A binder for this site on a DUF7204 domain-containing protein had to cover a largely helical surface where oily side chains lie among charged and polar ones. Burying the former is generally favourable, but the latter need either a suitable partner or continued access to water.

The target sequence was: MQYKVITYFDNMEDEVEIYDSKDEAIKRLHHLRGVKYRNLRLYKVEIEEVKESRDIINKPAVPQYVADWYEDIKEDFENKLFGYIRNFHIYKSRGESKDFNFWFDNTKNAIKTLINMHQFGYEVEKEKRYAVRIRNLDNEATYLNYDNFRETWVFYSRDNTDRFRTNHTREELESNGFGWVFDCEGIEVEEVE

The starting design, a minibinder of 63 residues, was: GPSADELIDALVAAVRRFWRAPLPPERRERERRRLRARIDRYEREGIIFPTMARALRTLADTA

Backbone model:
């Protein structure tokens, strides 16, 4: 019987440790939770019993700049990875890879993530999108839409189409004066995809 | 004496060899402990900084 001790950073899986003993997994869980310097809002730690041997190593979801770095070096992965580690202090100052260098420096499981990307492939993190509607109306035209043809915001149906976009990012909503929807009692915001 | 670069090169090479090559489980665990101790010492002595030390430990742990 195996147990996973899973650490999440900002709701993304950060680290998974496998134990054959429940007692050892529990000890690790308590140690990780007892580390006071972790921001509890950003870090969560859980135990899961491994019920199937095929509890799948998922493809990592990574920022675009991590994917870009990986794509540049994937054909010579081992050499480039060890070379990067060896010379990190030099690469840290280079502007072209600035976001990647910061991610590598500040992500506990960066190495495991890169290895998993190479072994299993990866997905690029998608920006969260939201459907925004007025509560308690009896018709279909309750959703905030951008009409791409007229170039204006309207209430319309839930269906996201090329002309009537119903699924919006937080940045899009905020930059267009709709930031208040996230803290408004009469508005329902539904995370989509 | 030996330069910091020479010490770093030797450490990275040792971790790479350990990461590549399978060892019997008991020997592997013993070698992992030796590598971890060396990595920790180099970090403590300022030969490698924390980011490099963390990366090398993770590689040793996943071997």
């Amino acid at each position: 019987m195996q147990y996973k001790v899973i650490t999440y950073f900002d709701n993304m899986e950060d680290e998974v440790e496998i134990y054959d003993s429940k007692d050892e997994a529990i000890k690790r869980l308590h140690h990780l939770r007892g580390v006071k310097y972790r921001n509890l809002r950003l870090y969560k730690v859980e135990i899961e019993e491994v019920k199937e041997s095929r509890d799948i190593i998922n493809k990592p979801a990574v920022p675009q700049y991590v994917a870009d770095w990986y794509e540049d070096i994937k054909e010579d992965f081992e050499n480039k990875l060890f070379g990067y580690i060896r010379n990190f202090h030099i690469y840290k100052s280079r502007g072209e890879s600035k976001d990647f260098n910061f991610w590598f420096d500040n992500t506990k499981n960066a190495i495991k993530t890169l290895i998993n990307m190479h072994q299993f492939g990866y997905e690029v993190e998608k920006e969260k999108r939201y459907a925004v509607r007025i509560r308690n109306l009896d018709n279909e035209a309750t959703y905030l839409n951008y009409d791409n043809f007229r170039e204006t915001w309207v209430f319309y149906s839930r269906d996201n189409t090329d002309r009537f976009r119903t699924n919006h990012t937080r940045e899009e909503l905020e930059s267009n004066g709709f930031g208040w929807v996230f803290d408004c009692e009469g508005i329902e915001v539904e995370e989509v995809e | 004496g030996p330069s910091a670069d020479e010490l770093i090169d030797a450490l990275v090479a040792a971790v790479r060899r350990f990461w590549r090559a399978p060892l019997p489980p008991e020997r592997r665990e013993r070698e992992r402990r030796r590598l971890r101790a060396r990595i920790d010492r180099y970090e403590r002595e300022g030969i490698i900084f924390p980011t490099m030390a963390r990366a090398l430990r993770t590689l040793a742990d996943t071997a």

All structures and binding effects described here were computed, and experiments might tell a different story.

At the start, the binder's first helix ran along the target's Glu78, Asn79, Phe82 and Arg86, combining salt bridges with nonpolar contact. Its third helix lay against a hydrophobic patch formed by the target's Ile85, Phe88, Phe104 and Ile111, and made hydrogen bonds to nearby Asp105. Every substitution was made in the binder, and each variant was compared with the best design so far.

## Variant 1: Leu59Met

Leu59Met, in the third helix, lowered predicted affinity. Leucine had rested against the target's Phe82 and Ile111. Methionine kept both and also reached Leu81 and Ile115, while the binder's Val15 met Phe82. The wider contact did not explain the loss, although a flexible methionine may cost more to hold in place than a branched leucine. Leu59 stayed.

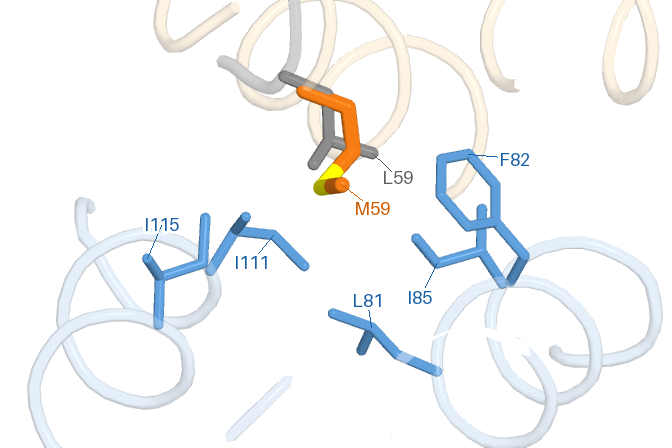
Leu59Met is shown with the old side chain in gray, the new one in orange, and the target's Leu81, Phe82, Ile85, Ile111 and Ile115 in blue. These views use one predicted model apiece and draw its polar contacts as dashes; the discussion ignores those that don't recur across predictions.

## Variant 2: Asp5Phe

Predicted affinity rose with Asp5Phe, early in the first helix. Aspartate had formed a salt bridge with the target's Arg86, whereas phenylalanine lay against His89. Elsewhere, the binder's Val12 gained contact with Phe82 and Arg86, and its Met52 exchanged Arg86 for Phe88. The ring contact and this repacking probably outweighed the lost bridge, especially as the binder's Asp9 still paired with Arg86. This became the best design so far.

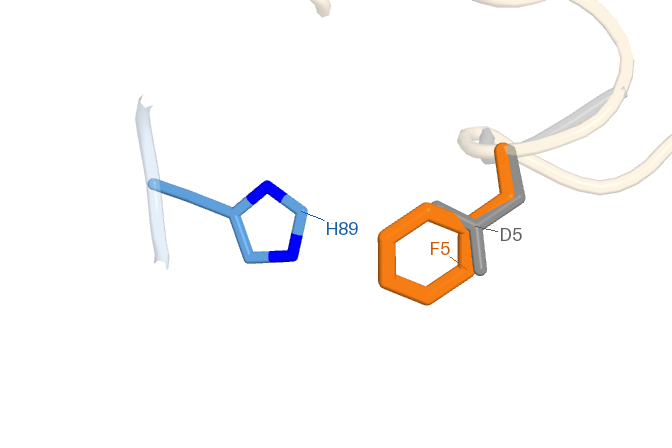
Asp5Phe is shown beside the target's His89, with the old binder laid onto the new pose.

## Variant 3: Arg16Asn

With Arg16Asn in the first helix, predicted affinity fell. Arginine had touched the target's Glu78, Asn79 and Phe82, forming a salt bridge to the first and a hydrogen bond to the second. Asparagine reached only Phe82. The binder's Arg20 picked up a hydrogen bond to Asn79 but lay less closely against Glu78. Asparagine's poor fit to helices may have contributed to the decline, and Arg16 was retained.

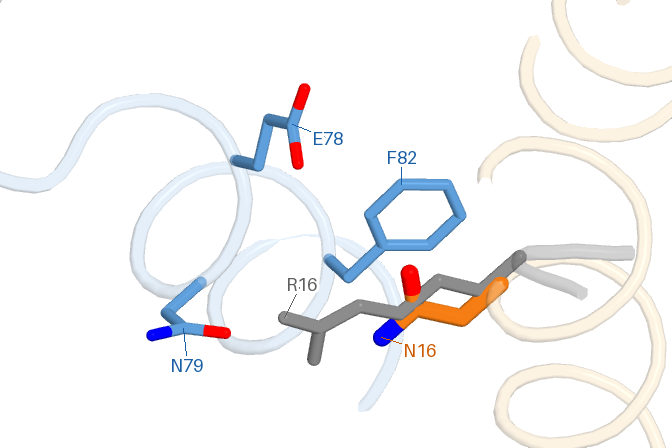
Arg16Asn is shown with the target's Glu78, Asn79 and Phe82.

## Variant 4: Leu56Glu

Leu56Glu gave a far lower predicted affinity. This third-helix leucine had sat against the target's Ile85, and with glutamate the complex could no longer be modelled reliably. Losing a large nonpolar side chain likely removed support for the interface, the binder's own fold, or both. The substitution was discarded.

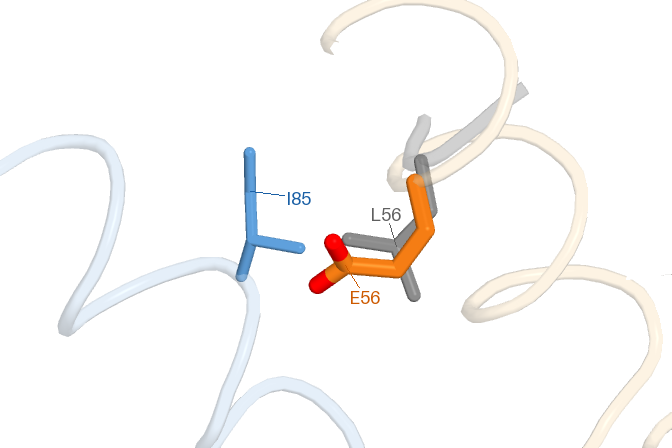
Leu56Glu is shown near the target's Ile85.

## Variant 5: Arg32Lys

Arg32Lys, in the second helix, left predicted affinity about the same. Neither side chain made a lasting contact with the target, and the positive charge was preserved, so there was presumably little to change. The design kept Arg32.

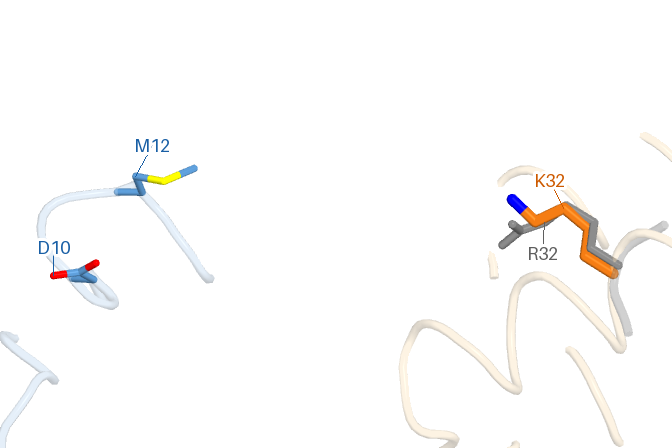
Arg32Lys is shown with the target's Asp10 and Met12.

## Variant 6: Thr62Leu

At the end of the third helix, Thr62Leu raised predicted affinity. Threonine had only grazed the target's Ile115, while leucine brushed Ile111, Lys112 and Ile115. Such light contacts were an incomplete explanation, but leucine may have covered the edge of the hydrophobic patch, and it generally suits a helix better than threonine does. The best design so far now carried Phe5 and Leu62.

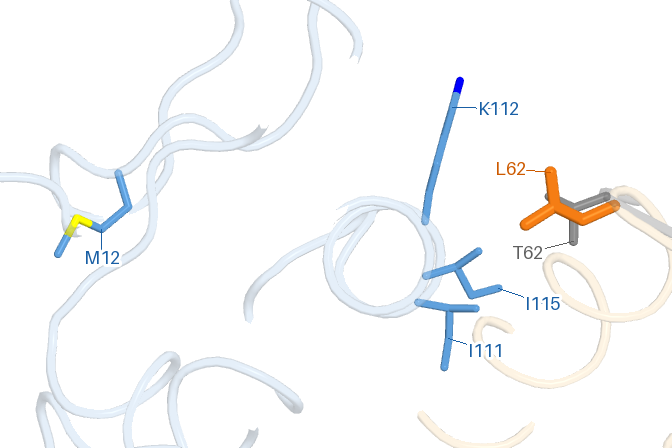
Thr62Leu is shown with the target's Met12, Ile111, Lys112 and Ile115.

## Variant 7: Thr58Ser

Predicted affinity hardly moved with Thr58Ser. Both residues touched the target's Ile111 from the third helix, suggesting that threonine's extra methyl group added little. Thr58 remained.

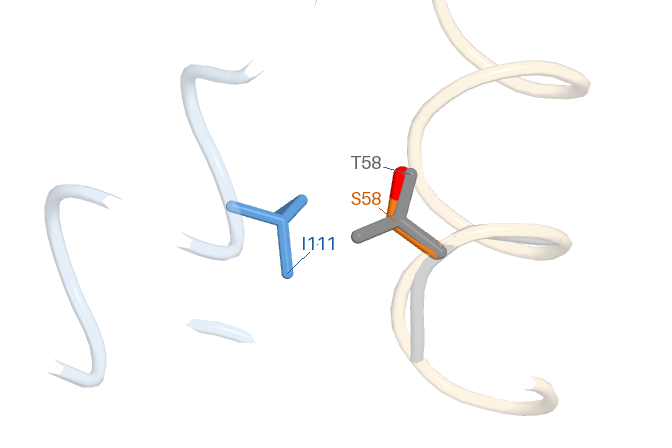
Thr58Ser is shown beside the target's Ile111, with the old binder laid onto the new pose.

## Variant 8: Phe49Tyr

Phe49Tyr, in the loop before the third helix, made no clear difference to predicted affinity. Either ring lay against the target's His89 and Lys92, so the added hydroxyl seemed to be tolerated without being useful. The binder's Trp19 also lost contact with the target's Glu78. The substitution was not carried forward.

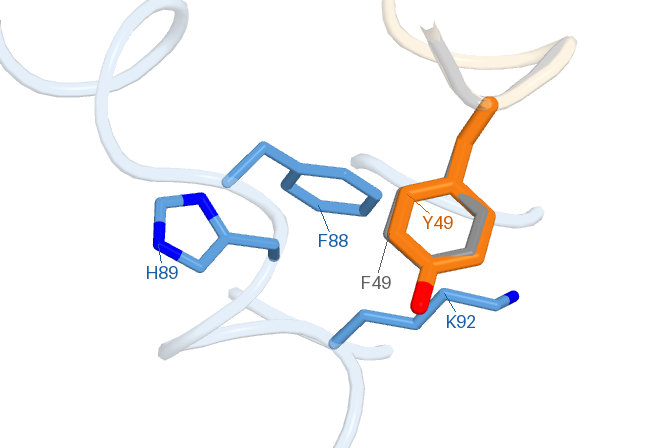
Phe49Tyr is shown with the target's Phe88, His89 and Lys92, with the old binder laid onto the new pose.

## Variant 9: Trp19Arg

The first-helix substitution Trp19Arg produced a similar predicted affinity. Tryptophan had touched the target's Glu78 and Phe82, and arginine kept only Phe82. The binder's Arg16 also lost its contact and salt bridge with Glu78, while Val15 gained Phe82. Continued coverage of that ring may have mattered more than the pairing with Glu78. Trp19 was kept.

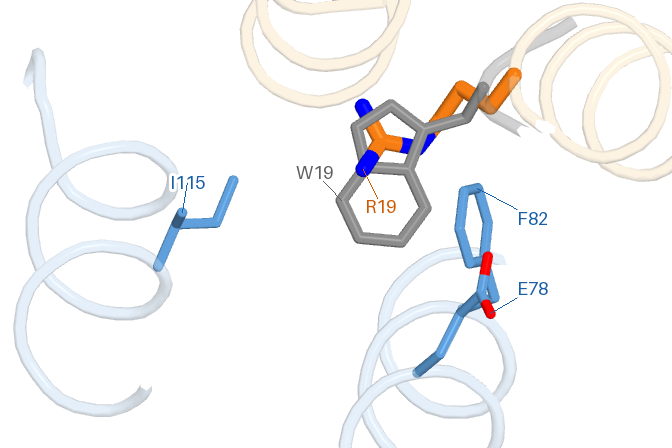
Trp19Arg is shown with the target's Glu78, Phe82 and Ile115.

## Variant 10: Arg20His

Arg20His, one position further along, left predicted affinity essentially unchanged. Histidine still lay against the target's Glu78, but made a hydrogen bond where arginine had made a salt bridge. A full positive charge appeared unnecessary here, and the design stayed as it was.

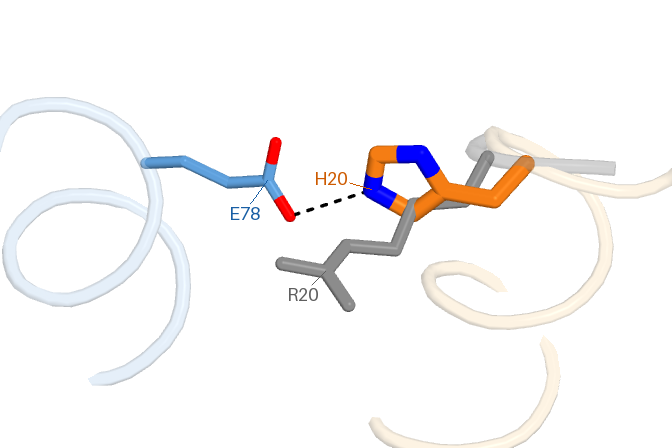
Arg20His is shown beside the target's Glu78.

## Variant 11: Leu56Ala

Predicted affinity dropped sharply with Leu56Ala. In place of leucine's contact with the target's Ile85, there was again no dependable binding arrangement. Alanine is uncharged and favours helices, so charge alone could not account for both results at this position. The likelier common cause was the loss of leucine's hydrophobic bulk, and Leu56 stayed.

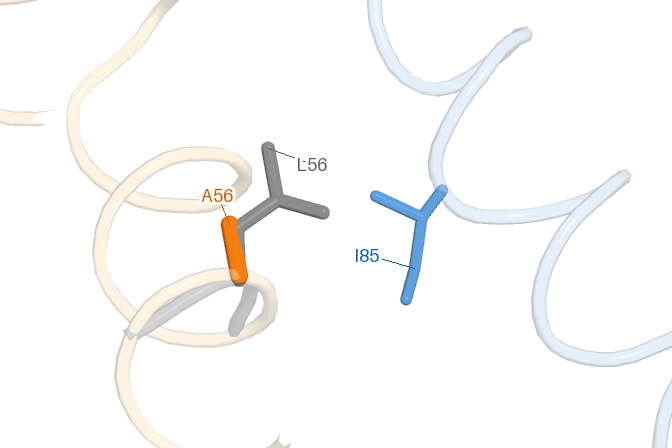
Leu56Ala is shown near the target's Ile85, with the variant laid onto the earlier design's pose.

## Variant 12: Arg16Ala

Arg16Ala had little effect on predicted affinity. Like asparagine, alanine gave up the target's Glu78 and Asn79 while keeping Phe82. Binder neighbours may have compensated: Trp19 traded its packing against Glu78 for a hydrogen bond, Arg20 bonded to Asn79, and Val15 touched Phe82. Losing arginine's polar contacts was therefore not enough to explain the asparagine result. Alanine was not adopted.

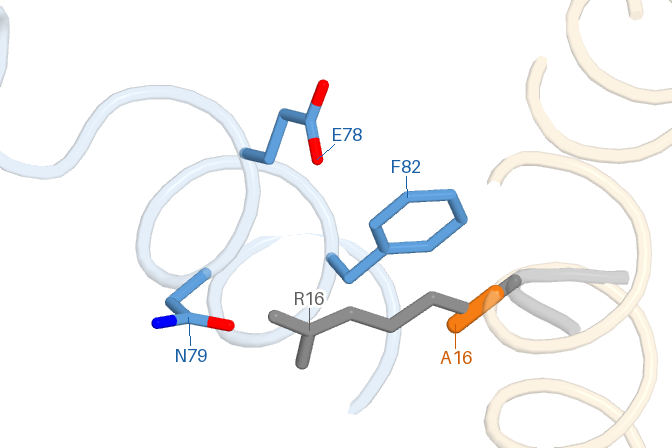
Arg16Ala is shown with the target's Glu78, Asn79 and Phe82.

## Variant 13: Arg16Met

With Arg16Met, predicted affinity held roughly level. Of arginine's target partners, methionine retained only Phe82, and the binder's Val15, Trp19 and Arg20 gained the same contacts as with alanine. Arginine, alanine and methionine all favour helices more than asparagine does, which may explain the pattern at this position. Arg16 remained.

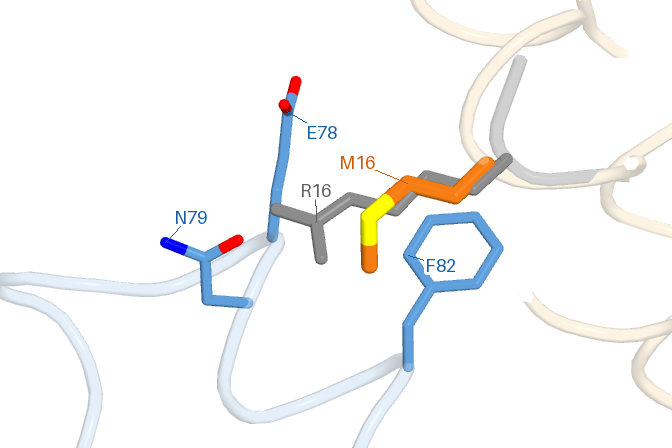
Arg16Met is shown with the target's Glu78, Asn79 and Phe82.

## Variant 14: Arg20Asp

Arg20Asp brought no appreciable change in predicted affinity. It replaced the salt bridge to the target's Glu78 with a nearby like charge, while the binder's Val15 gained contact with Phe82. Water may have screened this spot enough to soften both attraction and repulsion, which would also fit the histidine result. Arg20 was retained.

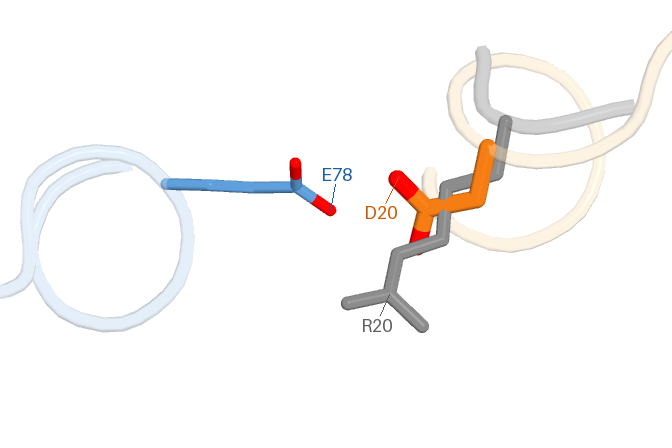
Arg20Asp is shown beside the target's Glu78.

## Variant 15: Ala55Pro

Ala55Pro, within the third helix, left predicted affinity much lower. Proline touched the same target residues as alanine, namely Ile85, Phe104 and Ile111, but the binder shifted. Its Val12 lost contact with Phe82, its Phe49 with Lys92, and its Thr51 with Phe104. Proline cannot donate a backbone hydrogen bond and probably distorted the helix. The design kept Ala55.

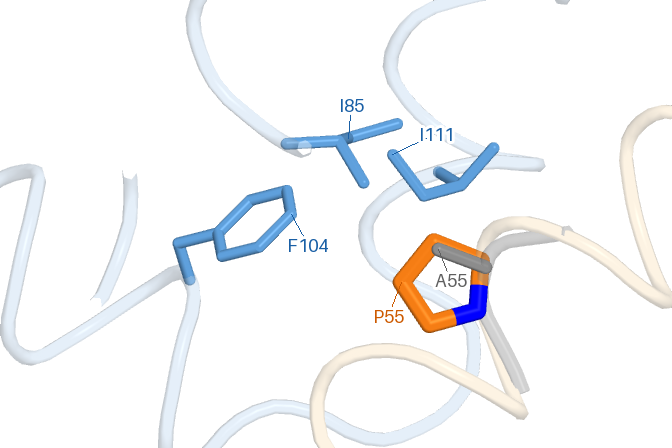
Ala55Pro is shown with the target's Ile85, Phe104 and Ile111, with the old binder laid onto the new pose.

## The final design and its site

The best design overall was variant 6, combining Asp5Phe and Thr62Leu. Its predicted affinity was far higher than that of the start, and its interface was modelled with confidence.

Its sequence was: GPSAFELIDALVAAVRRFWRAPLPPERRERERRRLRARIDRYEREGIIFPTMARALRTLADLA

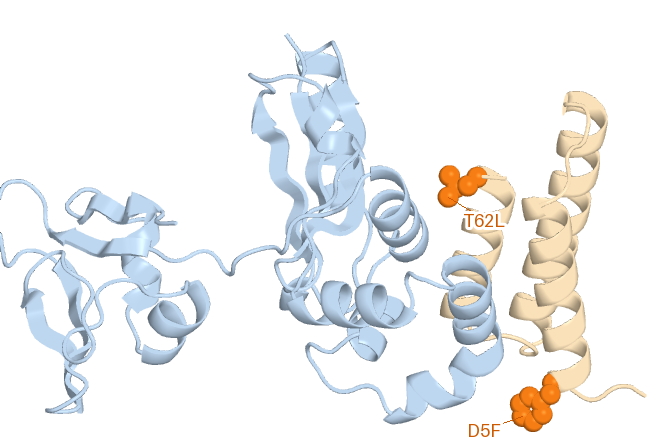
The final complex is shown with the target in pale blue, the binder in pale orange, and the side chains that differ from the start as orange spheres.

The predictions favoured an intact third helix against the target's Phe82, Ile85, Phe104 and Ile111. On the binder, that meant bulky, nonpolar leucine at position 56, alanine rather than proline at 55, and leucine rather than methionine at 59. At the margins, they favoured phenylalanine at 5, against the target's His89, and leucine at 62, near Ile115. Either phenylalanine or tyrosine served at 49, as did threonine or serine at 58.

The binder's Asp9 paired with the target's Arg86 and its Thr51 and Arg54 bonded to Asp105, but these positions were never varied. Positions 16, 19 and 20, around the target's Glu78, tolerated several kinds of side chain when changed singly, though asparagine at 16 was disfavoured. Above all, the predictions argued against shrinking or charging Leu56 and against putting proline at 55, the two positions that met the target's Ile85.